The target is a RidA family protein from a Pseudomonadota bacterium. Its site runs along an exposed β-strand edge, with a helix on one side and the face of the sheet on the other. The binder, an 83-residue minibinder, pairs its own strand with that edge and rests helices on the sheet.

Target sequence: MGSHDRGTIEEQTRVCIELIRETLKDAGCTLNDVVKSMVWLKNRDDFPGFNSVYGEYFSEGPPARSALVCDFLIDIKVEIECTAYKPEN

Starting binder: GDADLDRYFTLVRAYPGGPAVVLSPAEAAAELRILRDVLRAVAAARGFDLRNVSPEQREEIRRDMREVLAAMPPEARFPPPPR

Co-folded model of the target and the binder:
Amino acid sequence: MGSHDRGTIEEQTRVCIELIRETLKDAGCTLNDVVKSMVWLKNRDDFPGFNSVYGEYFSEGPPARSALVCDFLIDIKVEIECTAYKPEN
Amino acid sequence: GDADLDRYFTLVRAYPGGPAVVLSPAEAAAELRILRDVLRAVAAARGFDLRNVSPEQREEIRRDMREVLAAMPPEARFPPPPR
Repeated sequence: MGSHDRGTIEEQTRVCIELIRETLKDAGCTLNDVVKSMVWLKNRDDFPGFNSVYGEYFSEGPPARSALVCDFLIDIKVEIECTAYKPEN
Repeated sequence: GDADLDRYFTLVRAYPGGPAVVLSPAEAAAELRILRDVLRAVAAARGFDLRNVSPEQREEIRRDMREVLAAMPPEARFPPPPR
């Protein structure tokens, strides 16, 4: 299961984060609940475009982030994983 | 014990287009341990009771966790890369 496989790095990043937002919502969380994110990029040169869109979603008090360059088994530019904290109440 | 406190919070992993994954100790032991330990340490430092966390305390915990995780060496805060 991966991110959307079409478009520029900016378009793919936006789709990734919007889909993550929907997954978190199903679990009762928002993006503000995210404490950690992992980012994998196919091309190092895509970091500025990725980071511009990422910053639109994670502007105030952003999660701890690790970003790596790797090759993918499918034709995508970016993959994102978020981990959120939710108290049980 | 440590396991007793796990029932008072949930770590949720999310990927684009996938179902939310509730992280148990068995499913993400190394990552869950690090995040759990950081969460407990920041709550203890502020005197917060994890059994009864207010919305404001939740936000303070999130901010403190982010700060602590960002200051750790990468290998200490994230799992090793896939083999």

All structures here are computed, so every effect on binding is an estimate that no experiment has checked. Each variant is compared with the template, the best design so far, and mutations always refer to the binder.

## Variant 1: Position 62

Arg62Thr scores above the starting design and becomes the template. From the binder's third helix, arginine forms a salt bridge with target Asp33 and a hydrogen bond to the backbone of target Asn32. Threonine merely rests against Asp33. Binder Arg13 gains a hydrogen bond to target Thr83, but the local contacts do not explain the improvement.

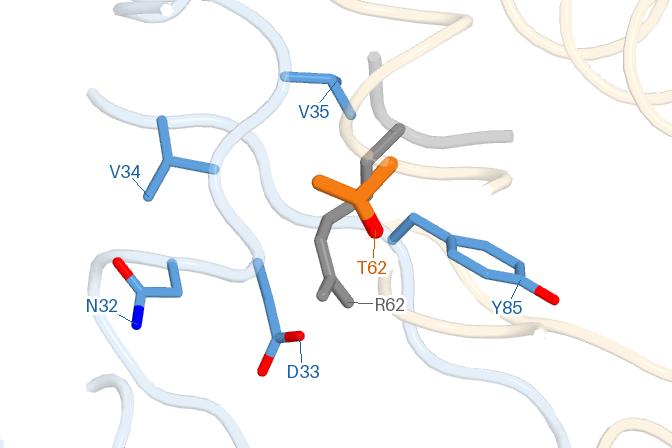
Arg62Thr near Asn32 and Asp33, with the old side chain gray, the new one orange and target residues blue. In every panel, a dashed line is a polar contact in that particular model; the description keeps to bonds found in a majority of the models.

## Variant 2: Positions 8 and 61

Tyr8Asp + Ile61Val is disfavored by the calculation. Tyr8, just before the binder's strand, makes a backbone hydrogen bond with target Glu88, whereas aspartate hardly reaches that residue, perhaps because the two acids repel. In the third helix, valine keeps isoleucine's contact with target Tyr85. The two effects cannot be separated, and the template stays.

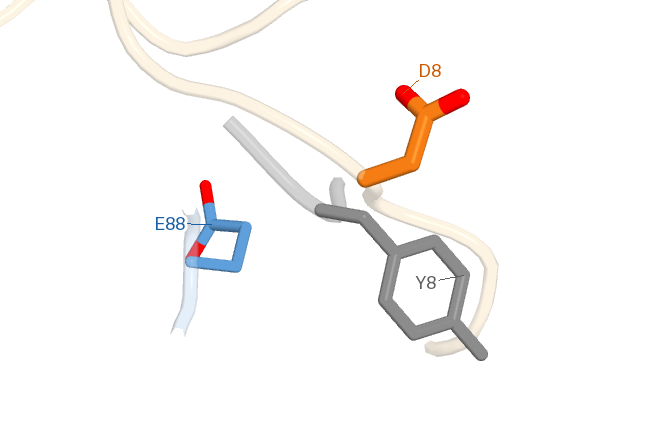
Tyr8Asp beside target Glu88.

## Variant 3: Positions 66 and 77

Arg66Tyr + Arg77Asn scores far below the template and is dropped. The model no longer places the binder reliably. In the template, binder Arg66 reaches from the third helix to hydrogen-bond with the backbone of target Leu31, Asn32, Val34 and Gly61, while binder Arg77, in a loop, bonds to the backbone of target Arg65. Tyrosine cannot reproduce arginine's fan of donors, though either mutation could be responsible.

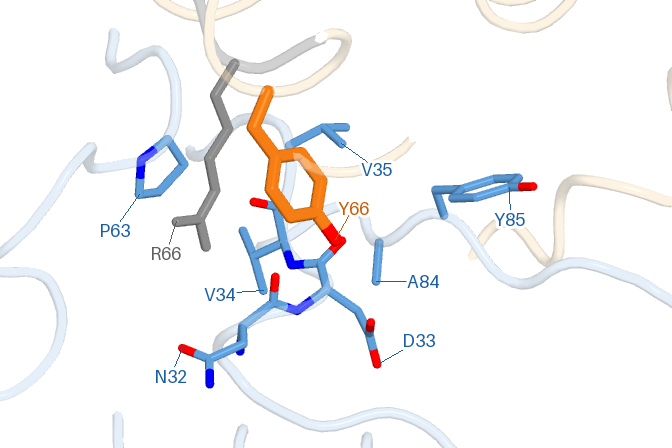
Arg66Tyr near target Asn32, Val34 and Val35, with the variant laid onto the earlier pose.

## Variant 4: Positions 8 and 66

Tyr8Met + Arg66Leu is computed to be strongly unfavorable and is set aside. Again no dependable binding arrangement emerges. Methionine could in principle keep Tyr8's backbone bond to target Glu88, but leucine's side chain offers the target backbone no donors. This variant and the previous one both remove Arg66, which suggests that it is an anchor, although neither isolates it.

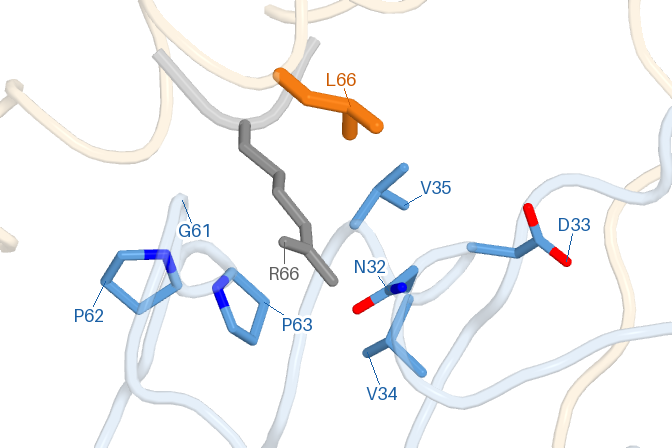
Arg66Leu near target Asn32, Val34 and Gly61.

## Variant 5: Position 9

The calculation favors Phe9Tyr, which is carried forward. Both rings lie against target Tyr85 from the start of the binder's strand. The added hydroxyl makes no evident new bond, so the contacts leave this gain unexplained.

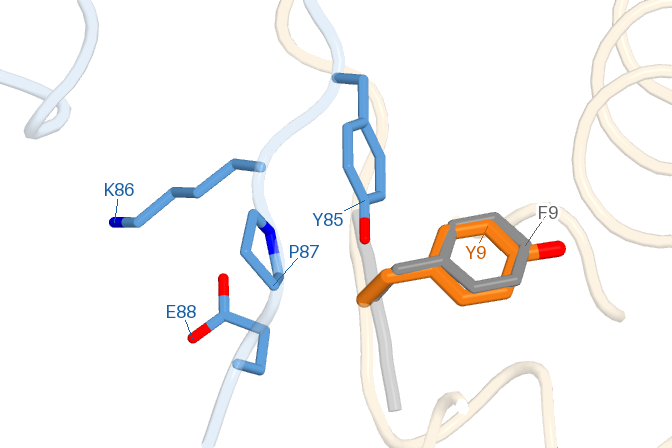
Phe9Tyr beside target Tyr85.

## Variant 6: Positions 10 and 15

Thr10Val + Tyr15Glu scores far above the template and replaces it. The binder shifts, and its strand slides by two residues. Thr10 pairs with the backbone of target Lys86 and hydrogen-bonds to target Glu88. Val10 instead pairs with target Ala84 and packs against target Leu24 and Ala27, leaving binder Tyr8 to pair with Lys86. Valine plausibly suits this nonpolar patch better than threonine would.

In the following loop, Glu15 gives up tyrosine's hydrogen bond and packing with target Glu81 and sits near the like-charged target Glu79. That looks costly on its own, but the gain belongs to the pair and its new register.

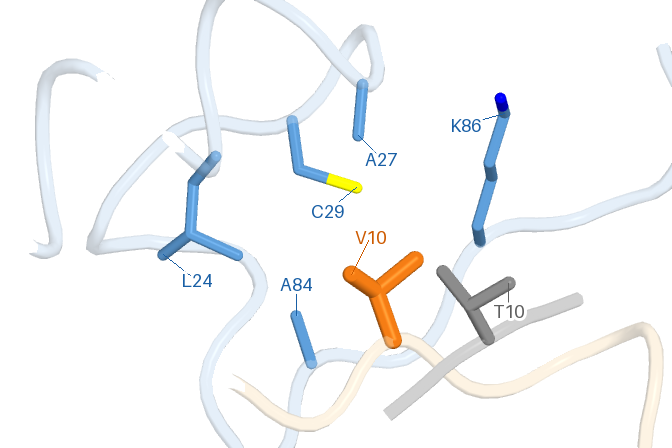
Thr10Val near target Leu24, Ala27 and Ala84, with the old binder laid onto the new pose.

## Variant 7: Positions 10 and 11

Val10Ala + Leu11Gln is strongly disfavored and is discarded. Alanine keeps the backbone pairing with target Ala84 but loses valine's packing against target Leu24, Ala27 and Lys86. On the strand's other face, glutamine touches target Thr83 as leucine does and adds a hydrogen bond. Lost nonpolar packing is a likely cost, though glutamine may contribute.

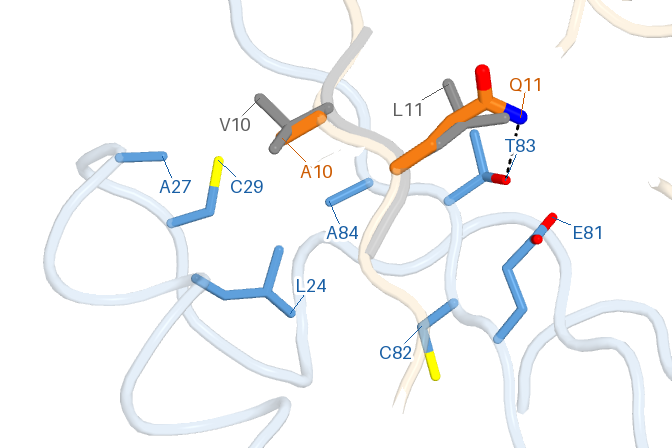
Val10Ala + Leu11Gln near target Leu24, Ala27 and Thr83.

## Variant 8: Positions 11, 22, 69 and 79

Leu11Asp + Val22Leu + Leu69Met + Pro79Leu scores below the template, which is retained. Asp11 hydrogen-bonds to target Thr83 but brings its negative charge close to target Glu81. Met69, in the third helix, keeps leucine's contact with target Lys36 and loses target Val35. Loop positions 22 and 79 go from grazing the target to making no lasting contact. Charge repulsion is one possible cause among these changes.

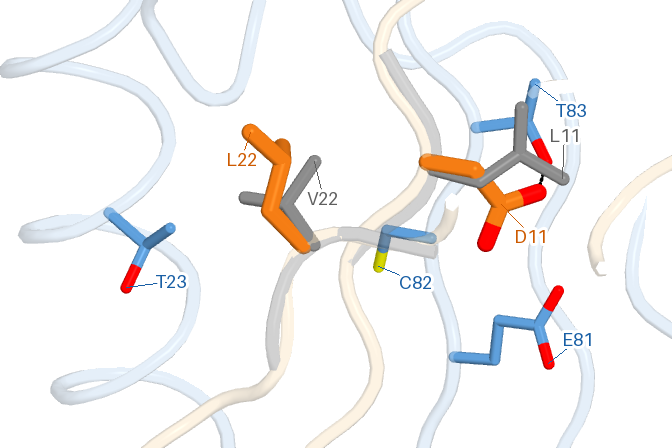
Leu11Asp and Val22Leu with target Thr23, Glu81 and Thr83.

## Variant 9: Position 11

Leu11Asn is computed to be unfavorable and is not kept. Asparagine preserves leucine's contact with target Thr83 and adds a hydrogen bond to it. Since this mutation stands alone, it shows that an extra bond need not improve a design. The amide may pay more to shed water than it recovers, and asparagine is also a poor strand former.

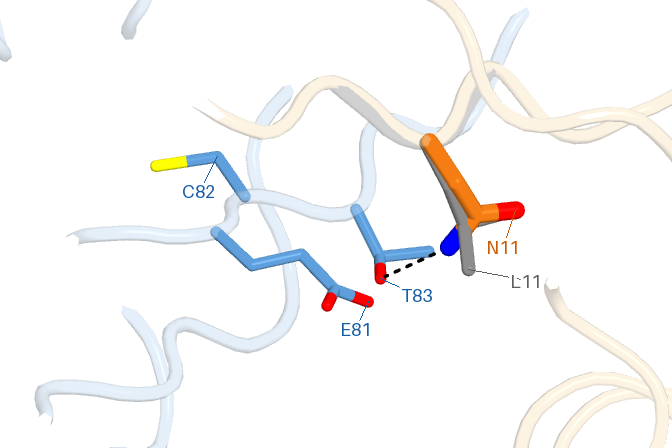
Leu11Asn beside target Glu81 and Thr83.

## Variant 10: Positions 9 and 12

With Tyr9Met + Val12Tyr, the design scores far below the template and is abandoned. Val12, on the binder's strand, fits against Ile20, Thr23 and Leu24 of the target helix. Tyrosine keeps the backbone pairing with target Cys82 but loses Ile20, and binder Val10 comes away from target Leu24 and Ala27. The ring may be too large for this seam. Position 9 also changes partners, from target Thr83 to Tyr85, so the cause is uncertain.

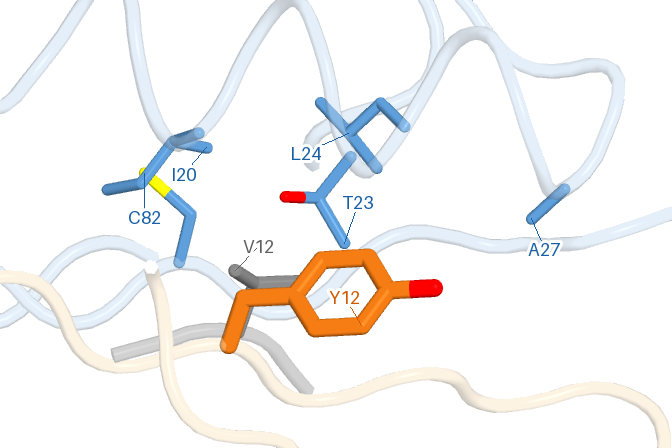
Val12Tyr near target Ile20, Thr23 and Leu24.

## Variant 11: Positions 11 and 65

Leu11Met + Met65Gln scores about level with the template, which stays. Met11 packs against target Thr83 just as leucine does. In the third helix, Gln65 preserves methionine's contacts with target Val35 and Tyr85. Side chains of similar reach appear to cover the same surface here.

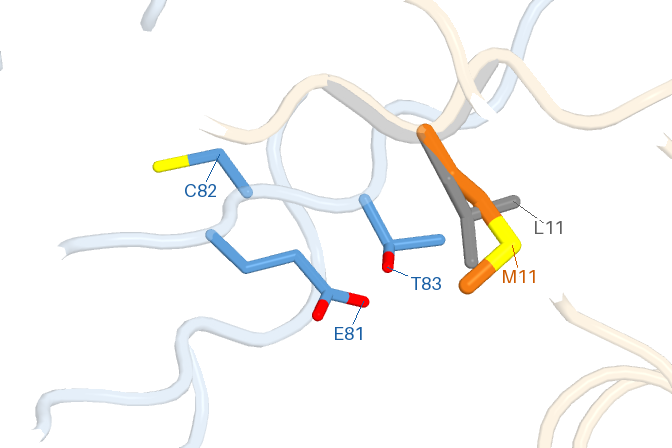
Leu11Met beside target Glu81 and Thr83.

## Variant 12: Position 35

The calculation disfavors Leu35Ile, so leucine remains. From the binder's second helix, isoleucine keeps the contact with target Thr83 and adds target Lys36. However, binder Val10 loses its packing with target Leu24 and Lys86, and binder Tyr8 loses target Pro87. Isoleucine branches nearer the backbone and suits helices less well, which may unsettle the neighboring strand.

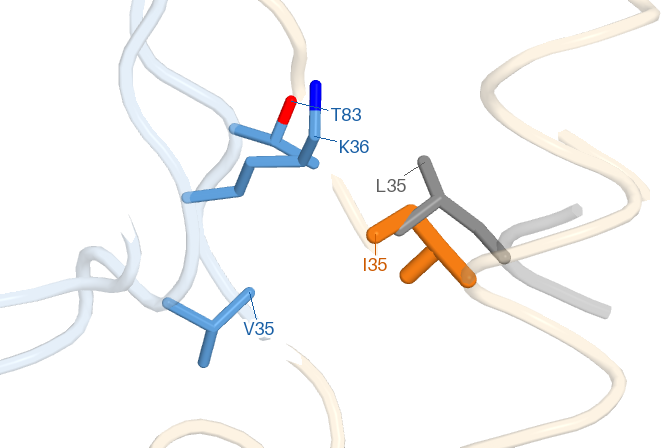
Leu35Ile near target Lys36 and Thr83.

## Variant 13: Position 77

Arg77Gln is computed to be roughly neutral and is not adopted. In this template the loop arginine only brushes target Lys36 and Arg65, whereas glutamine hydrogen-bonds to target Lys36 and Ser66. Salt bridges from binder Glu31 to target Lys36 and from binder Arg13 to target Glu79 disappear, so gains and losses may cancel.

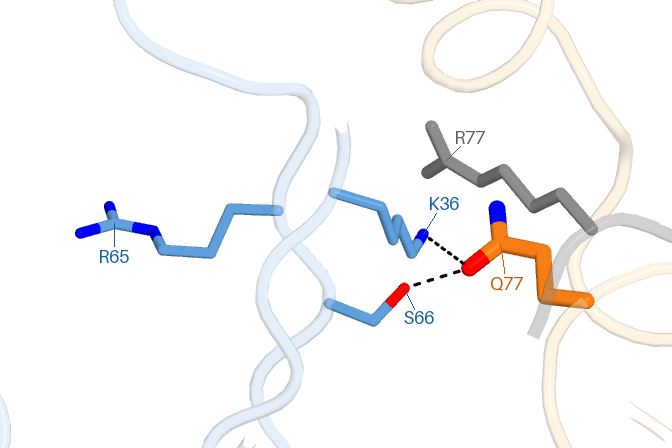
Arg77Gln near target Lys36, Arg65 and Ser66.

## Variant 14: Positions 9, 11, 58 and 62

Tyr9Phe + Leu11Ile + Arg58Gln + Thr62Arg is favored by the calculation and becomes the template. On the strand, Phe9 adds target Tyr85 to its contact with Thr83, and Ile11 reaches target Glu81 as well as Thr83. In the third helix, Gln58 still packs against target Tyr85 and Pro87 but surrenders the salt bridge with target Asp33. Arg62 takes over that bridge, packs against target Val35 and Tyr85, and bonds to the Tyr85 backbone, all beyond threonine's light touch.

No single mutation can be credited. Two undo earlier gains, which suggests that a position's preference depends on the register and on its neighbors.

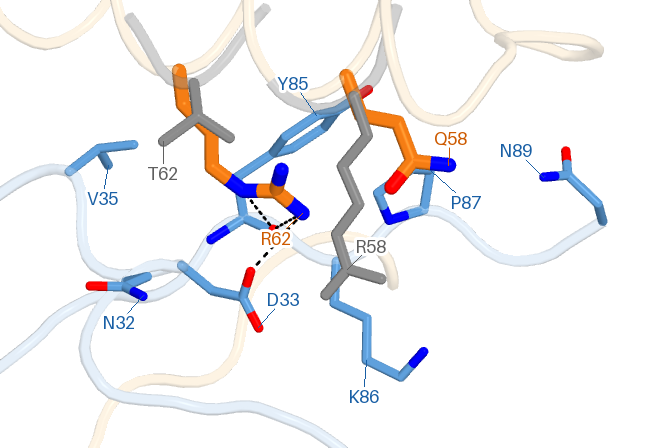
Thr62Arg and Arg58Gln near target Asp33, Tyr85 and Pro87.

## Variant 15: Positions 79 and 83

Pro79Thr + Arg83Asn makes little computed difference, and the template stands. In the binder's tail, threonine packs against target Met38 and Leu68, where proline only skims Met38. Asn83 trades arginine's salt bridge with target Glu79 for a hydrogen bond involving backbone. Binder Phe78 loses target Met38 and Ser66, so the tail seems mainly to exchange contacts.

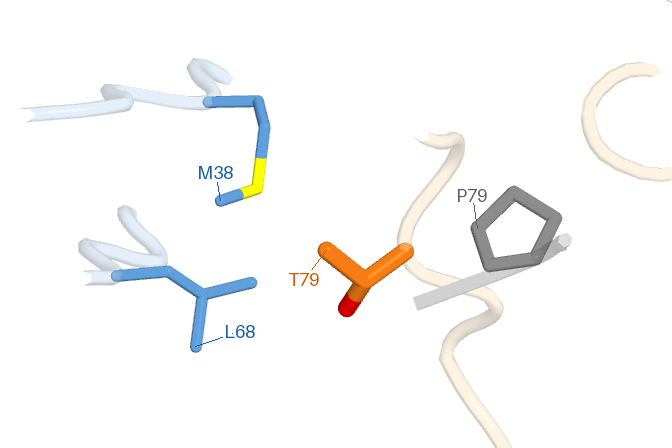
Pro79Thr near target Met38 and Leu68.

## Variant 16: Positions 17 and 69

Gly17Phe + Leu69Met scores about the same as the template and is left behind. Loop residue Gly17 scarcely meets the target, while phenylalanine reaches target Arg6, Gln12 and Ile76. Met69 keeps leucine's contact with target Val35 and adds Lys36. The contacts do not show why this extra packing earns nothing.

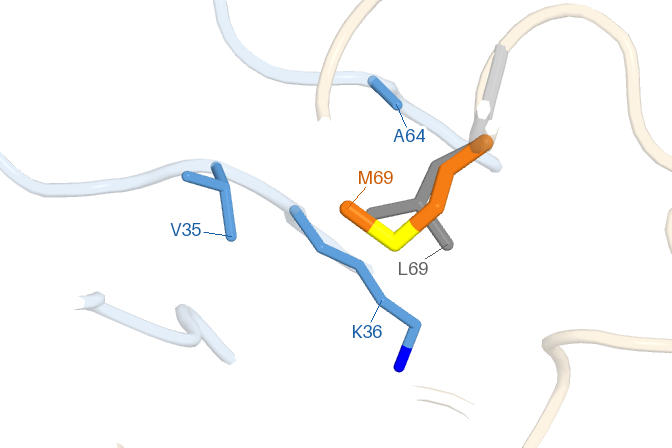
Leu69Met near target Val35 and Lys36.

## Variant 17: Position 31

Glu31Asp is neither favored nor disfavored, so glutamate stays. From the second helix, either acid forms a salt bridge with target Lys36 while lying near the like-charged target Glu81. Shortening the side chain apparently leaves this balance intact.

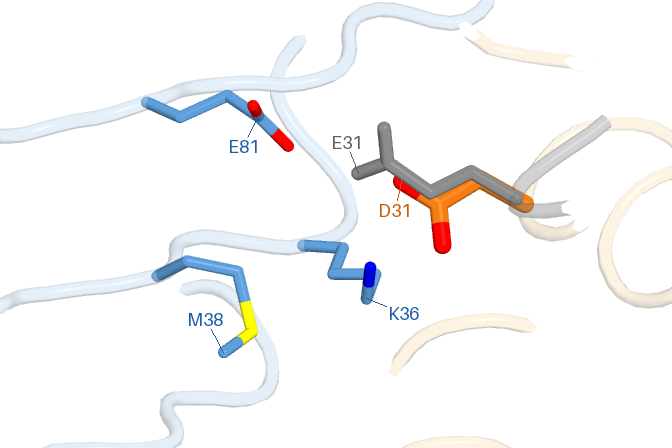
Glu31Asp near target Lys36 and Glu81.

## Variant 18: Positions 14 and 65

Ala14Trp + Met65Arg is computed to be highly unfavorable and is not retained. At the strand's end, alanine nestles against target Cys16, Leu19 and Ile20. Tryptophan keeps Cys16 and the backbone pairing with target Ile80, but leaves Leu19 and Ile20 for target His4, Ile76 and Glu79, probably for lack of room. Binder Arg65 keeps methionine's contact with target Val35 and bonds to the backbone of target Val34 and Gly61, where it might compete with binder Arg66. Either change could be the cause.

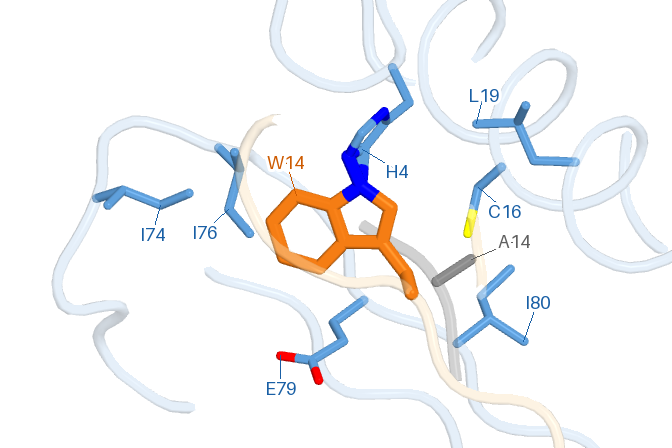
Ala14Trp near target Cys16, Leu19 and Ile76.

## What the target asks of a binder

The best design is variant 14, which scores far above the start and has a confidently modeled interface. Its net change is Thr10Val + Leu11Ile + Tyr15Glu + Arg58Gln.

Final binder: GDADLDRYFVIVRAEPGGPAVVLSPAEAAAELRILRDVLRAVAAARGFDLRNVSPEQQEEIRRDMREVLAAMPPEARFPPPPR

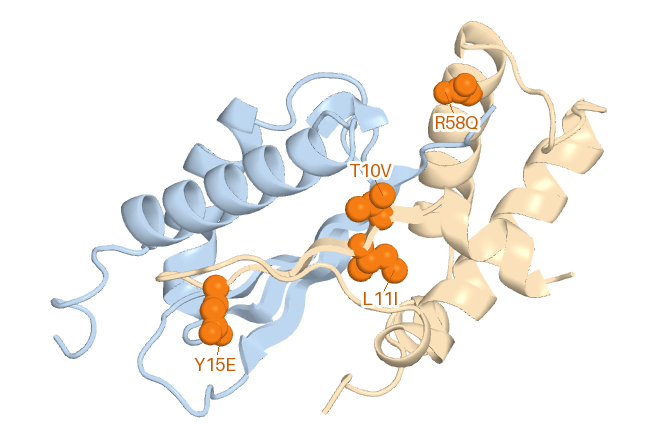
The final complex, with the target pale blue, the binder pale orange and side chains that differ from the start as orange spheres.

The predictions favor a strand that pairs binder positions 8, 10, 12 and 14 with target Lys86, Ala84, Cys82 and Ile80. Compact nonpolar side chains should face the target helix, with valine at 10 and 12 and alanine at 14. On the other face, they favor an aromatic ring at 9 and a nonpolar residue at 11 over target Thr83, with leucine at 35 alongside.

The third helix covers target Val35 and Tyr85. Arginine at 66, bonding to the target backbone, appears important, and in the final pose arginine at 62 pairs with target Asp33. Either acid serves at 31, opposite target Lys36, while extra contacts from binder loops bring no predicted gain.

The calculations argue against replacing Arg66, shrinking Val10, putting large rings at 12 or 14, isoleucine at 35 and polar residues at 11. Only the warnings about isoleucine at 35 and asparagine at 11 rest on single mutations, and the others are inferred from combinations.